Designing a minibinder against a Parcubacteria PRC-barrel protein

The target is a PRC-barrel domain-containing protein from the Parcubacteria group.

Target sequence: MGIKEFFYDNVRYQIDNTKTVGNGGDIDETTFTIFVDKGVPEKFLEGIAVHEIEERKLLKKGHSYVFSHNEAQKKEAEFYEKIYGKDSGVKVLGEEEKVILTITHRRSVSKKSKIISQELENVPPPARPIIDIDNILQVIFDNKRYIIDNTERLIGTLVDIYEKGDGGTIYIDRDVPERFYEGLMLSELVTRKSLKKGLSWREANAEGNKAEEEYLVSEYGAQEGKELIADEMNFQAWKFATEKKEFNLPDGTGHKVIYEKDEILPK

Starting binder sequence: MRLNFEYFEKLKGRSKEEKEAIIEMWHIAAEMYYEFVKEKGRPLTKSDKKEFKEILYKKFKENFPFLSEDDFLDVLDFFF

This is the structural model for those sequences.
């Protein structure tokens, strides 16, 4: 535990292993400092530094969080092979991951998209993202890649999903605050998966709600997670209370509708 | 938690009048929920949720006596 110098790619960094760091590692480019959680053993410090440096490089080039993370893990594994021996990279990376999970319980979501992650192959981002959100351009669920489109108002729902091939588009009403995106998308994805398994709508919706609560409480803690759910429900109720009459029923028509109002904004 | 496309698929085969009444029932529930939470000024307790369900059920019986108990439960169970 302490501060140590680390030379990487012709740059002098310092690794600060003295503080609590929620994700196990972070980087401050203005001071060239990599922060590593104080509970992380010495053997992982430089590998984590490689990961943070490489991930940030790719994020700055405009790559997605998931792609950048996976490429950073490859670089980290390569680094571990250089210092611990041939064929050790994936094994040491696995040991590190278990340590990080034990030490930390949070995931950063404000600047990186990672709601429900499975391994992402080298899948390029969409050629033209429909959504201009600083920290949510896409999500991976059940090995499918979804593009997020928040540019239109929806009627009768806050979230809708259009499936196509091995991916699709998740439409989120443009008035929805970003802090509700994770919960709404997860709930809808799980609800649809449950319906495909033959559950009733009520049962499927309950599964979606359960998954959403478990995720948000795990990610943000019981108090903040439940407050997010309560705030989301309040926003939804306000939106439905003000959204009257003029919606397309799904009797063989599209279910995405543009409407001209107005405002919302519960807290 | 939302009224969504999958719910409307469940309503396939219902008359236009029934669908419109069910949609109105959801709007009423959403409006009453929003005002109930605002009036409480705090997160809802289990007791508050039970109180809200009872208020909604009474409102639904009064305004939509031609809809089924299952139609009511879809809405009541949705909020909690």
């Amino acid at each position: 535990m302490g501060i140590k110098e680390f030379f990487y790619d012709n740059v002098r960094y310092q690794i600060d292993n003295t503080k609590t760091v929620g994700n196990g590692g972070d980087i401050d480019e203005t001071t060239f400092t990599i922060f590593v959680d104080k509970g992380v053993p010495e053997k992982f410090l430089e590998g984590i530094a490689v990961h943070e440096i490489e991930e940030r490089k790719l994020l700055k080039k405009g790559h997605s969080y998931v792609f950048s993370h996976n490429e950073a893990q490859k670089k980290e594994a390569e680094f571990y092979e250089k210092i611990y021996g041939k064929d050790s990279g994936v094994k040491v990376l696995g040991e590190e991951e278990k340590v990080i999970l034990t030490i930390t319980h949070r995931r950063s979501v404000s600047k990186k998209s990672k709601i429900i992650s499975q391994e992402l192959e080298n899948v390029p981002p969409p050629a033209r993202p429909i959504i201009d959100i600083d920290n949510i351009l896409q999500v991976i669920f059940d090995n499918k890649r979804y593009i997020i489109d928040n540019t239109e108002r929806l009627i009768g729902t806050l979230v809708d999903i259009y499936e196509k091939g091995d991916g699709g588009t998740i439409y989120i009403d443009r008035d929805v605050p970003e802090r509700f995106y994770e919960g709404l998308m997860l709930s809808e994805l799980v609800t649809r998966k449950s319906l495909k398994k033959g559950l009733s709508w009520r049962e499927a919706n309950a599964e979606g709600n359960k998954a959403e609560e478990e995720y948000l409480v795990s990610e943000y803690g019981a108090q903040e997670g439940k407050e997010l759910i309560a705030d989301e429900m309040n926003f939804q109720a306000w939106k439905f209370a003000t959204e009257k009459k003029e919606f397309n029923l799904p009797d063989g028509t599209g279910h995405k509708v543009i409407y001209e109002k107005d405002e919302i904004l519960p807290k | 938690m939302r009224l969504n496309f999958e719910y409307f698929e469940k309503l396939k085969g219902r008359s236009k009048e029934e669908k419109e009444a069910i949609i109105e029932m959801w709007h009423i529930a959403a409006e009453m929920y929003y005002e109930f939470v605002k009036e409480k000024g705090r997160p809802l307790t289990k007791s508050d949720k039970k109180e809200f369900k009872e208020i909604l059920y009474k409102k639904f019986k009064e305004n939509f006596p031609f809809l089924s108990e299952d139609d009511f439960l879809d809405v009541l169970d949705f909020f909690f």

All structures and outcomes here come from computation, and none is measured by experiment.

1. Versus the starting design, W26H is predicted to bind worse. The binder's Trp26, in helix 2, rests against the target's Trp201, while the histidine variant has no reliable modeled placement. A smaller, more polar ring probably covers that indole less well. The starting sequence remains the working design.

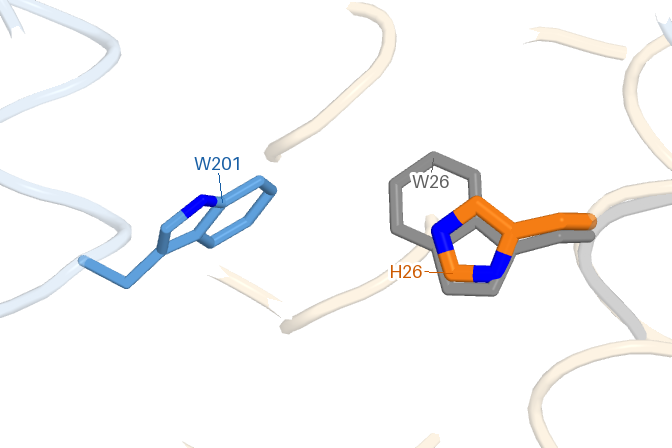
W26H overlaid on the earlier pose near Trp201, with the old side chain gray, the new one orange and target residues blue. These views use one predicted model apiece and draw its polar contacts as dashes; a bond that most other predictions lack is treated as absent in the text.

2. The binder with D74Q is expected to underperform the working design. Asp74, in helix 4, touches the target's Trp201 and forms a salt bridge with its Arg202. The variant's position is uncertain, but a neutral glutamine cannot supply that charge pairing, which may explain the loss. Asp74 stays.

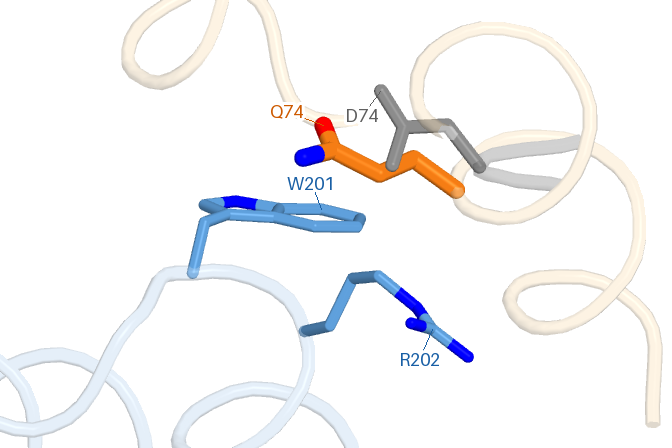
D74Q with the target's Trp201 and Arg202.

3. With E6V and H27V installed, the binder is predicted to be inferior. Glu6, in helix 1, lies against the target's Arg192 and Leu195 and pairs with the arginine, though it also sits near the like-charged Glu188. His27, in helix 2, meets the target's Lys244. Valine is short and a relatively poor helix former, but no dependable complex emerges and neither edit can be blamed alone. Both are dropped.

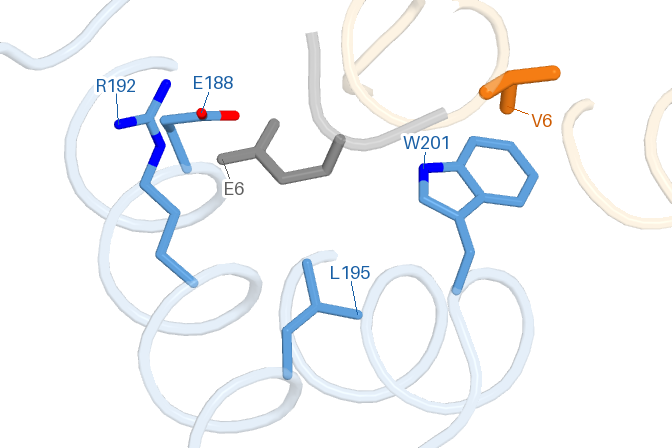
E6V overlaid on the earlier pose, with the target's Glu188, Arg192, Leu195 and Trp201.

4. Modeling suggests that A30E loosens binding. Ala30, in helix 2, fits against the target's helical residues Ala237 and Phe240. The variant does not dock convincingly, plausibly because a long, charged side chain is ill suited to this close, nonpolar contact. Alanine is kept.

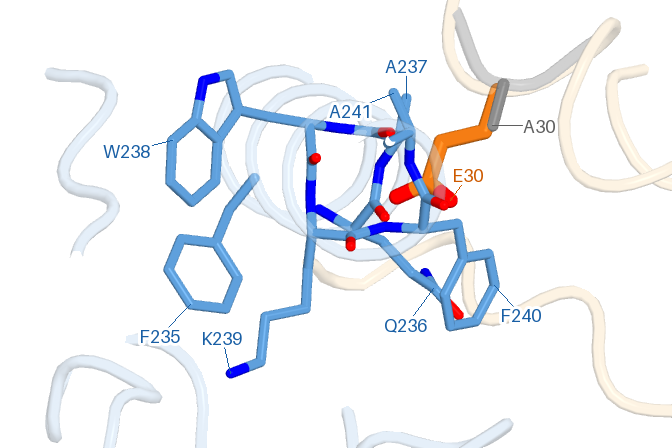
A30E overlaid on the earlier pose, with target residues including Ala237, Phe240 and Ala241.

5. Versus the working design, K19R is predicted to bind about equally well. Lys19, in helix 2, forms a salt bridge with the target's Asp251. Arginine preserves the positive charge, though the model is too uncertain to show whether the bridge survives. The edit is not adopted.

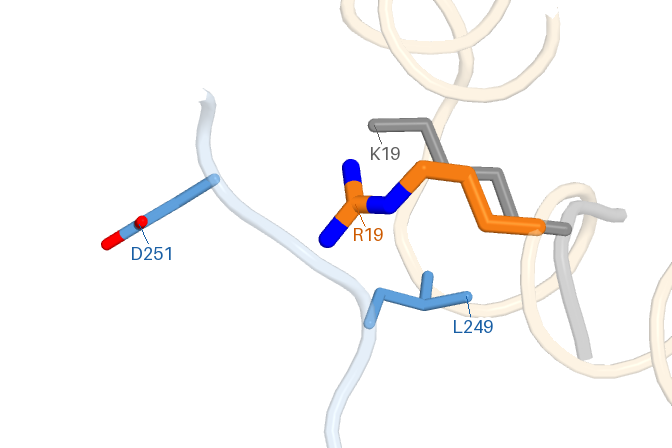
K19R with the target's Leu249 and Asp251.

6. The binder with E6L and F79Y roughly matches the working design in predicted binding. The pose shifts, and Leu6 trades the glutamate's contacts for packing on the target's Trp201, which the binder's Tyr7 leaves. Tyr79, in helix 4, meets the target's Met233 just as phenylalanine does. The binder's Arg2 and Asn4 gain hydrogen bonds to the target's Asn205 and Gly156, respectively. Gains and losses appear to cancel, and neither edit is retained.

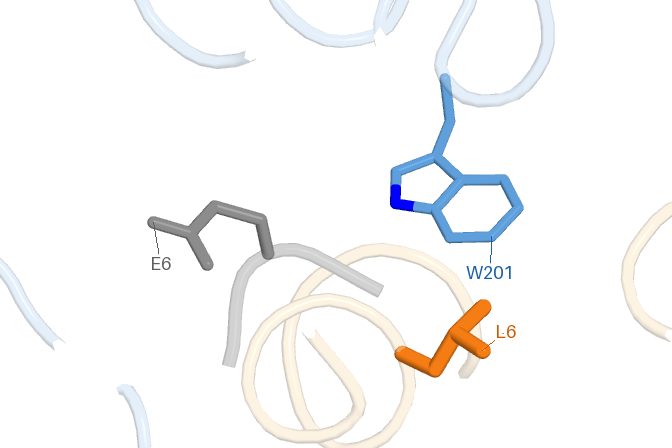
E6L beside the target's Trp201, with the old binder overlaid on the new pose.

7. With Y34R installed, the binder is expected to be inferior. Tyr34, in helix 2, lies against the target's Asn234 and Trp238. The arginine variant cannot be placed with confidence, and its flexible, charged chain is probably a poor substitute for a ring on this surface. Tyr34 remains.

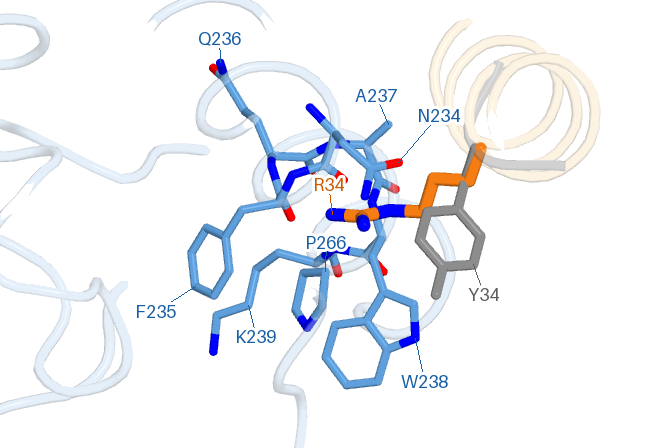
Y34R overlaid on the earlier pose, with target residues including Asn234, Ala237 and Trp238.

8. The calculation suggests that N4I leaves binding essentially unchanged. Asn4, in the N-terminal loop, makes a hydrogen bond to the target's Trp201. An isoleucine side chain cannot form such bonds, so this one may count for little, although the variant's pose is unresolved. The working design stands.

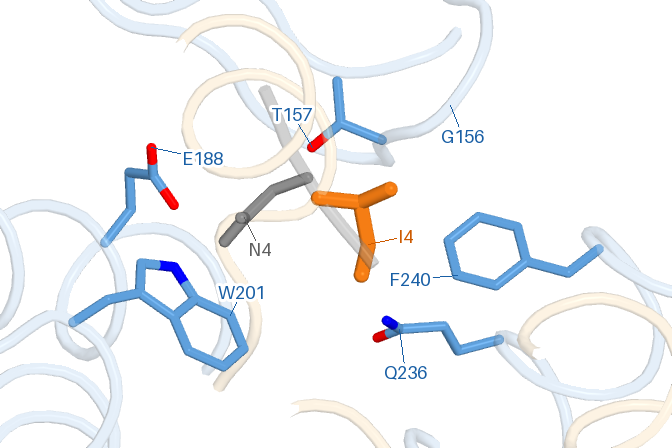
N4I with target residues including Gly156, Glu188 and Trp201.

9. Versus the working design, F5S is predicted to bind better. Phe5, in helix 1, has no lasting contact with the target. Ser5 makes hydrogen bonds to the target's Arg192 and to Asp160 on a strand, reaching the aspartate through its backbone as well. A small hydroxyl side chain seems to suit this charged spot. The pose shifts: the binder's Leu3 leaves Phe240, its Arg2 gains contacts with Trp201 and Asn205, and its Glu6 escapes the like charge of Glu188. F5S enters the working design.

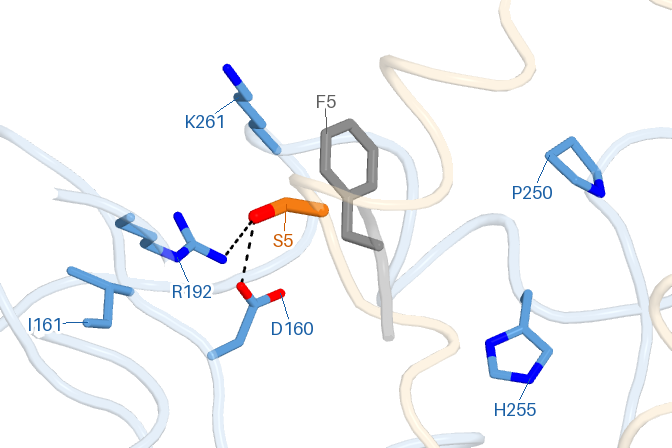
F5S with target residues including Asp160, Ile161 and Arg192.

10. The binder with L3T and F8D is predicted to underperform the working design by a wide margin. Leu3, in the N-terminal loop, now nestles against the target's Gly156 and shares a backbone hydrogen bond with it. Phe8, in helix 1, has no consistent target contact at this stage. Threonine may weaken the loop's fit, or aspartate may disturb the binder's fold, but without a credible complex the effects cannot be separated. Both edits are discarded.

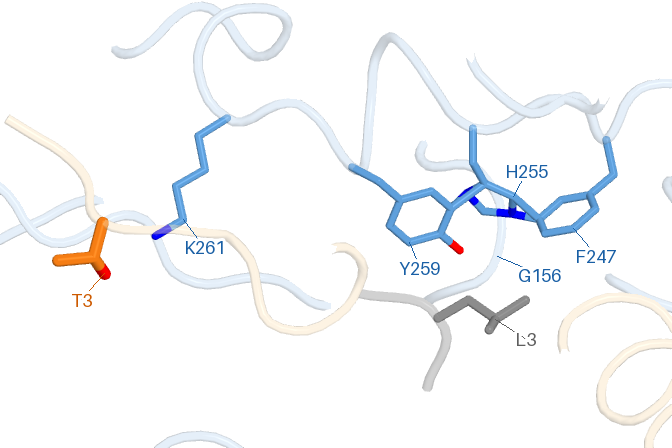
L3T overlaid on the earlier pose, with target residues including Gly156 and Phe247.

11. With R2D installed, the binder is expected to be far inferior. Arg2, in the same loop, does three jobs on the target: a salt bridge with Glu188, packing on Trp201 and a hydrogen bond to Asn205. The variant finds no settled position. Aspartate likely lacks the reach for these contacts and would repel Glu188, so Arg2 stays.

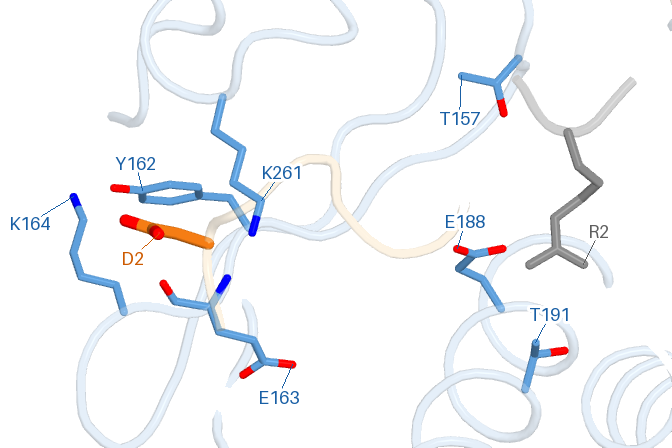
R2D overlaid on the earlier pose, with target residues including Glu188 and Thr191.

12. The modeled complex suggests that H27Y tightens binding. Where His27 touches only the target's Lys244, Tyr27 spreads across Phe240, Lys245 and Phe247 and makes a hydrogen bond to the backbone of Gly156. Its longer, hydroxyl-tipped ring links the target's helix and loop, which probably outweighs the loss of two salt bridges, from the binder's Glu24 to Lys244 and from its Asp70 to Arg202. H27Y is carried forward.

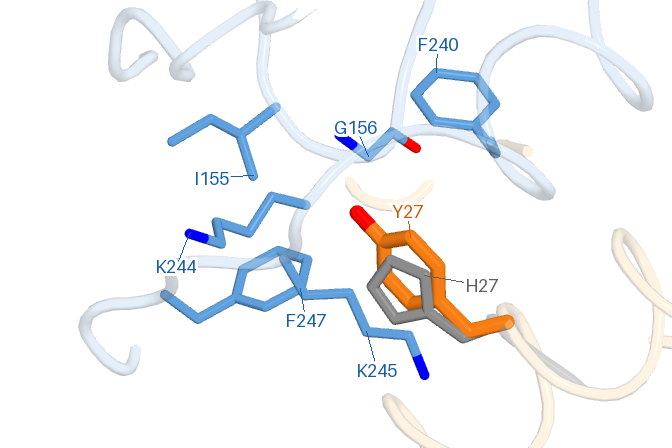
H27Y with target residues including Gly156, Phe240, Lys244 and Phe247.

13. Versus the working design, E20D with F79W is predicted to bind far better. Glu20, in helix 2, only grazes the target's Leu249, and Asp20 makes no persistent contact. Trp79 keeps the phenylalanine's contact with the target's Met233 and extends along that helix to Gln236 and Ala237. As the pose shifts, the binder's Glu31 pairs with Lys244, while its Ile23 and Tyr27 leave Phe247. The broad indole is a plausible contributor, since tyrosine here reaches only Met233, but neither edit is tested alone. Both join the working design.

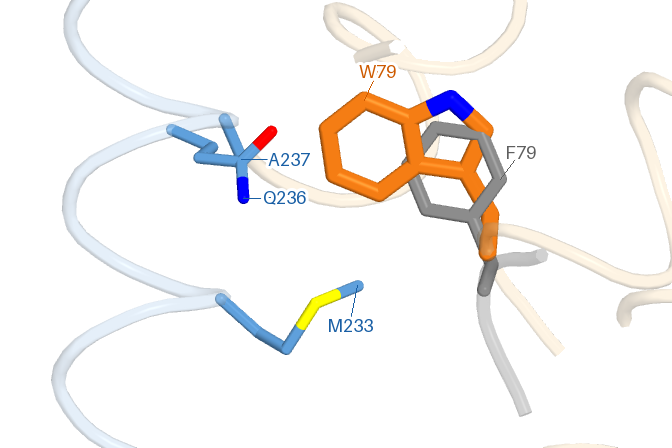
F79W with the target's Met233, Gln236 and Ala237.

14. The binder with L3E is expected to fall far short of the working design. Leu3 still holds the target's Gly156 through packing and a backbone hydrogen bond, whereas the glutamate variant yields no trustworthy pose. Glutamate could in principle make the same backbone bond, so the side chain seems to matter. A need for nonpolar bulk would fit both this result and the earlier variant containing L3T. Leu3 is retained.

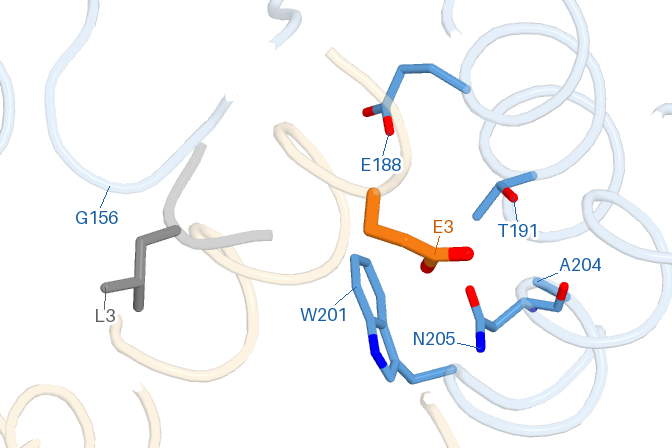
L3E overlaid on the earlier pose, with target residues including Gly156, Glu188 and Trp201.

The best design overall is variant 13, which carries F5S, E20D, H27Y and F79W. It is predicted to bind far better than the starting design, and its interface is modeled with confidence.

Final binder sequence: MRLNSEYFEKLKGRSKEEKDAIIEMWYIAAEMYYEFVKEKGRPLTKSDKKEFKEILYKKFKENFPFLSEDDFLDVLDFWF

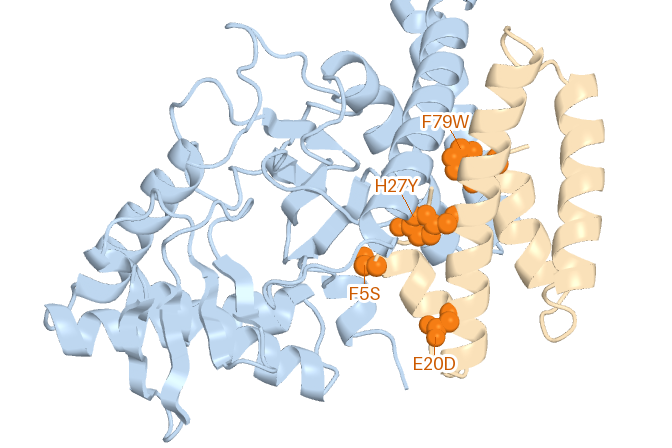
The whole final complex, with the target pale blue, the binder pale orange and side chains that differ from the start as orange spheres.

The predictions favor a binder whose N-terminal segment fits the target closely. That means a long, positive Arg2 for the target's Glu188, Trp201 and Asn205, a nonpolar Leu3 against Gly156, and a small, polar Ser5 for Asp160 and Arg192. Along the target helix from Met233 to Lys244, they favor aromatic side chains: Tyr27, which also forms hydrogen bonds to Gly156 and Glu243 in the final model, Tyr34 against Trp238, and probably Trp79 across Met233, Gln236 and Ala237. They also favor keeping Trp26, a small Ala30 and an acidic Asp74, each tested only in the starting design.

The changes to avoid are acids at binder positions 2, 3 and 30, histidine at 26, arginine at 34 and glutamine at 74. Positions 4 and 19 appear more tolerant, though on uncertain models.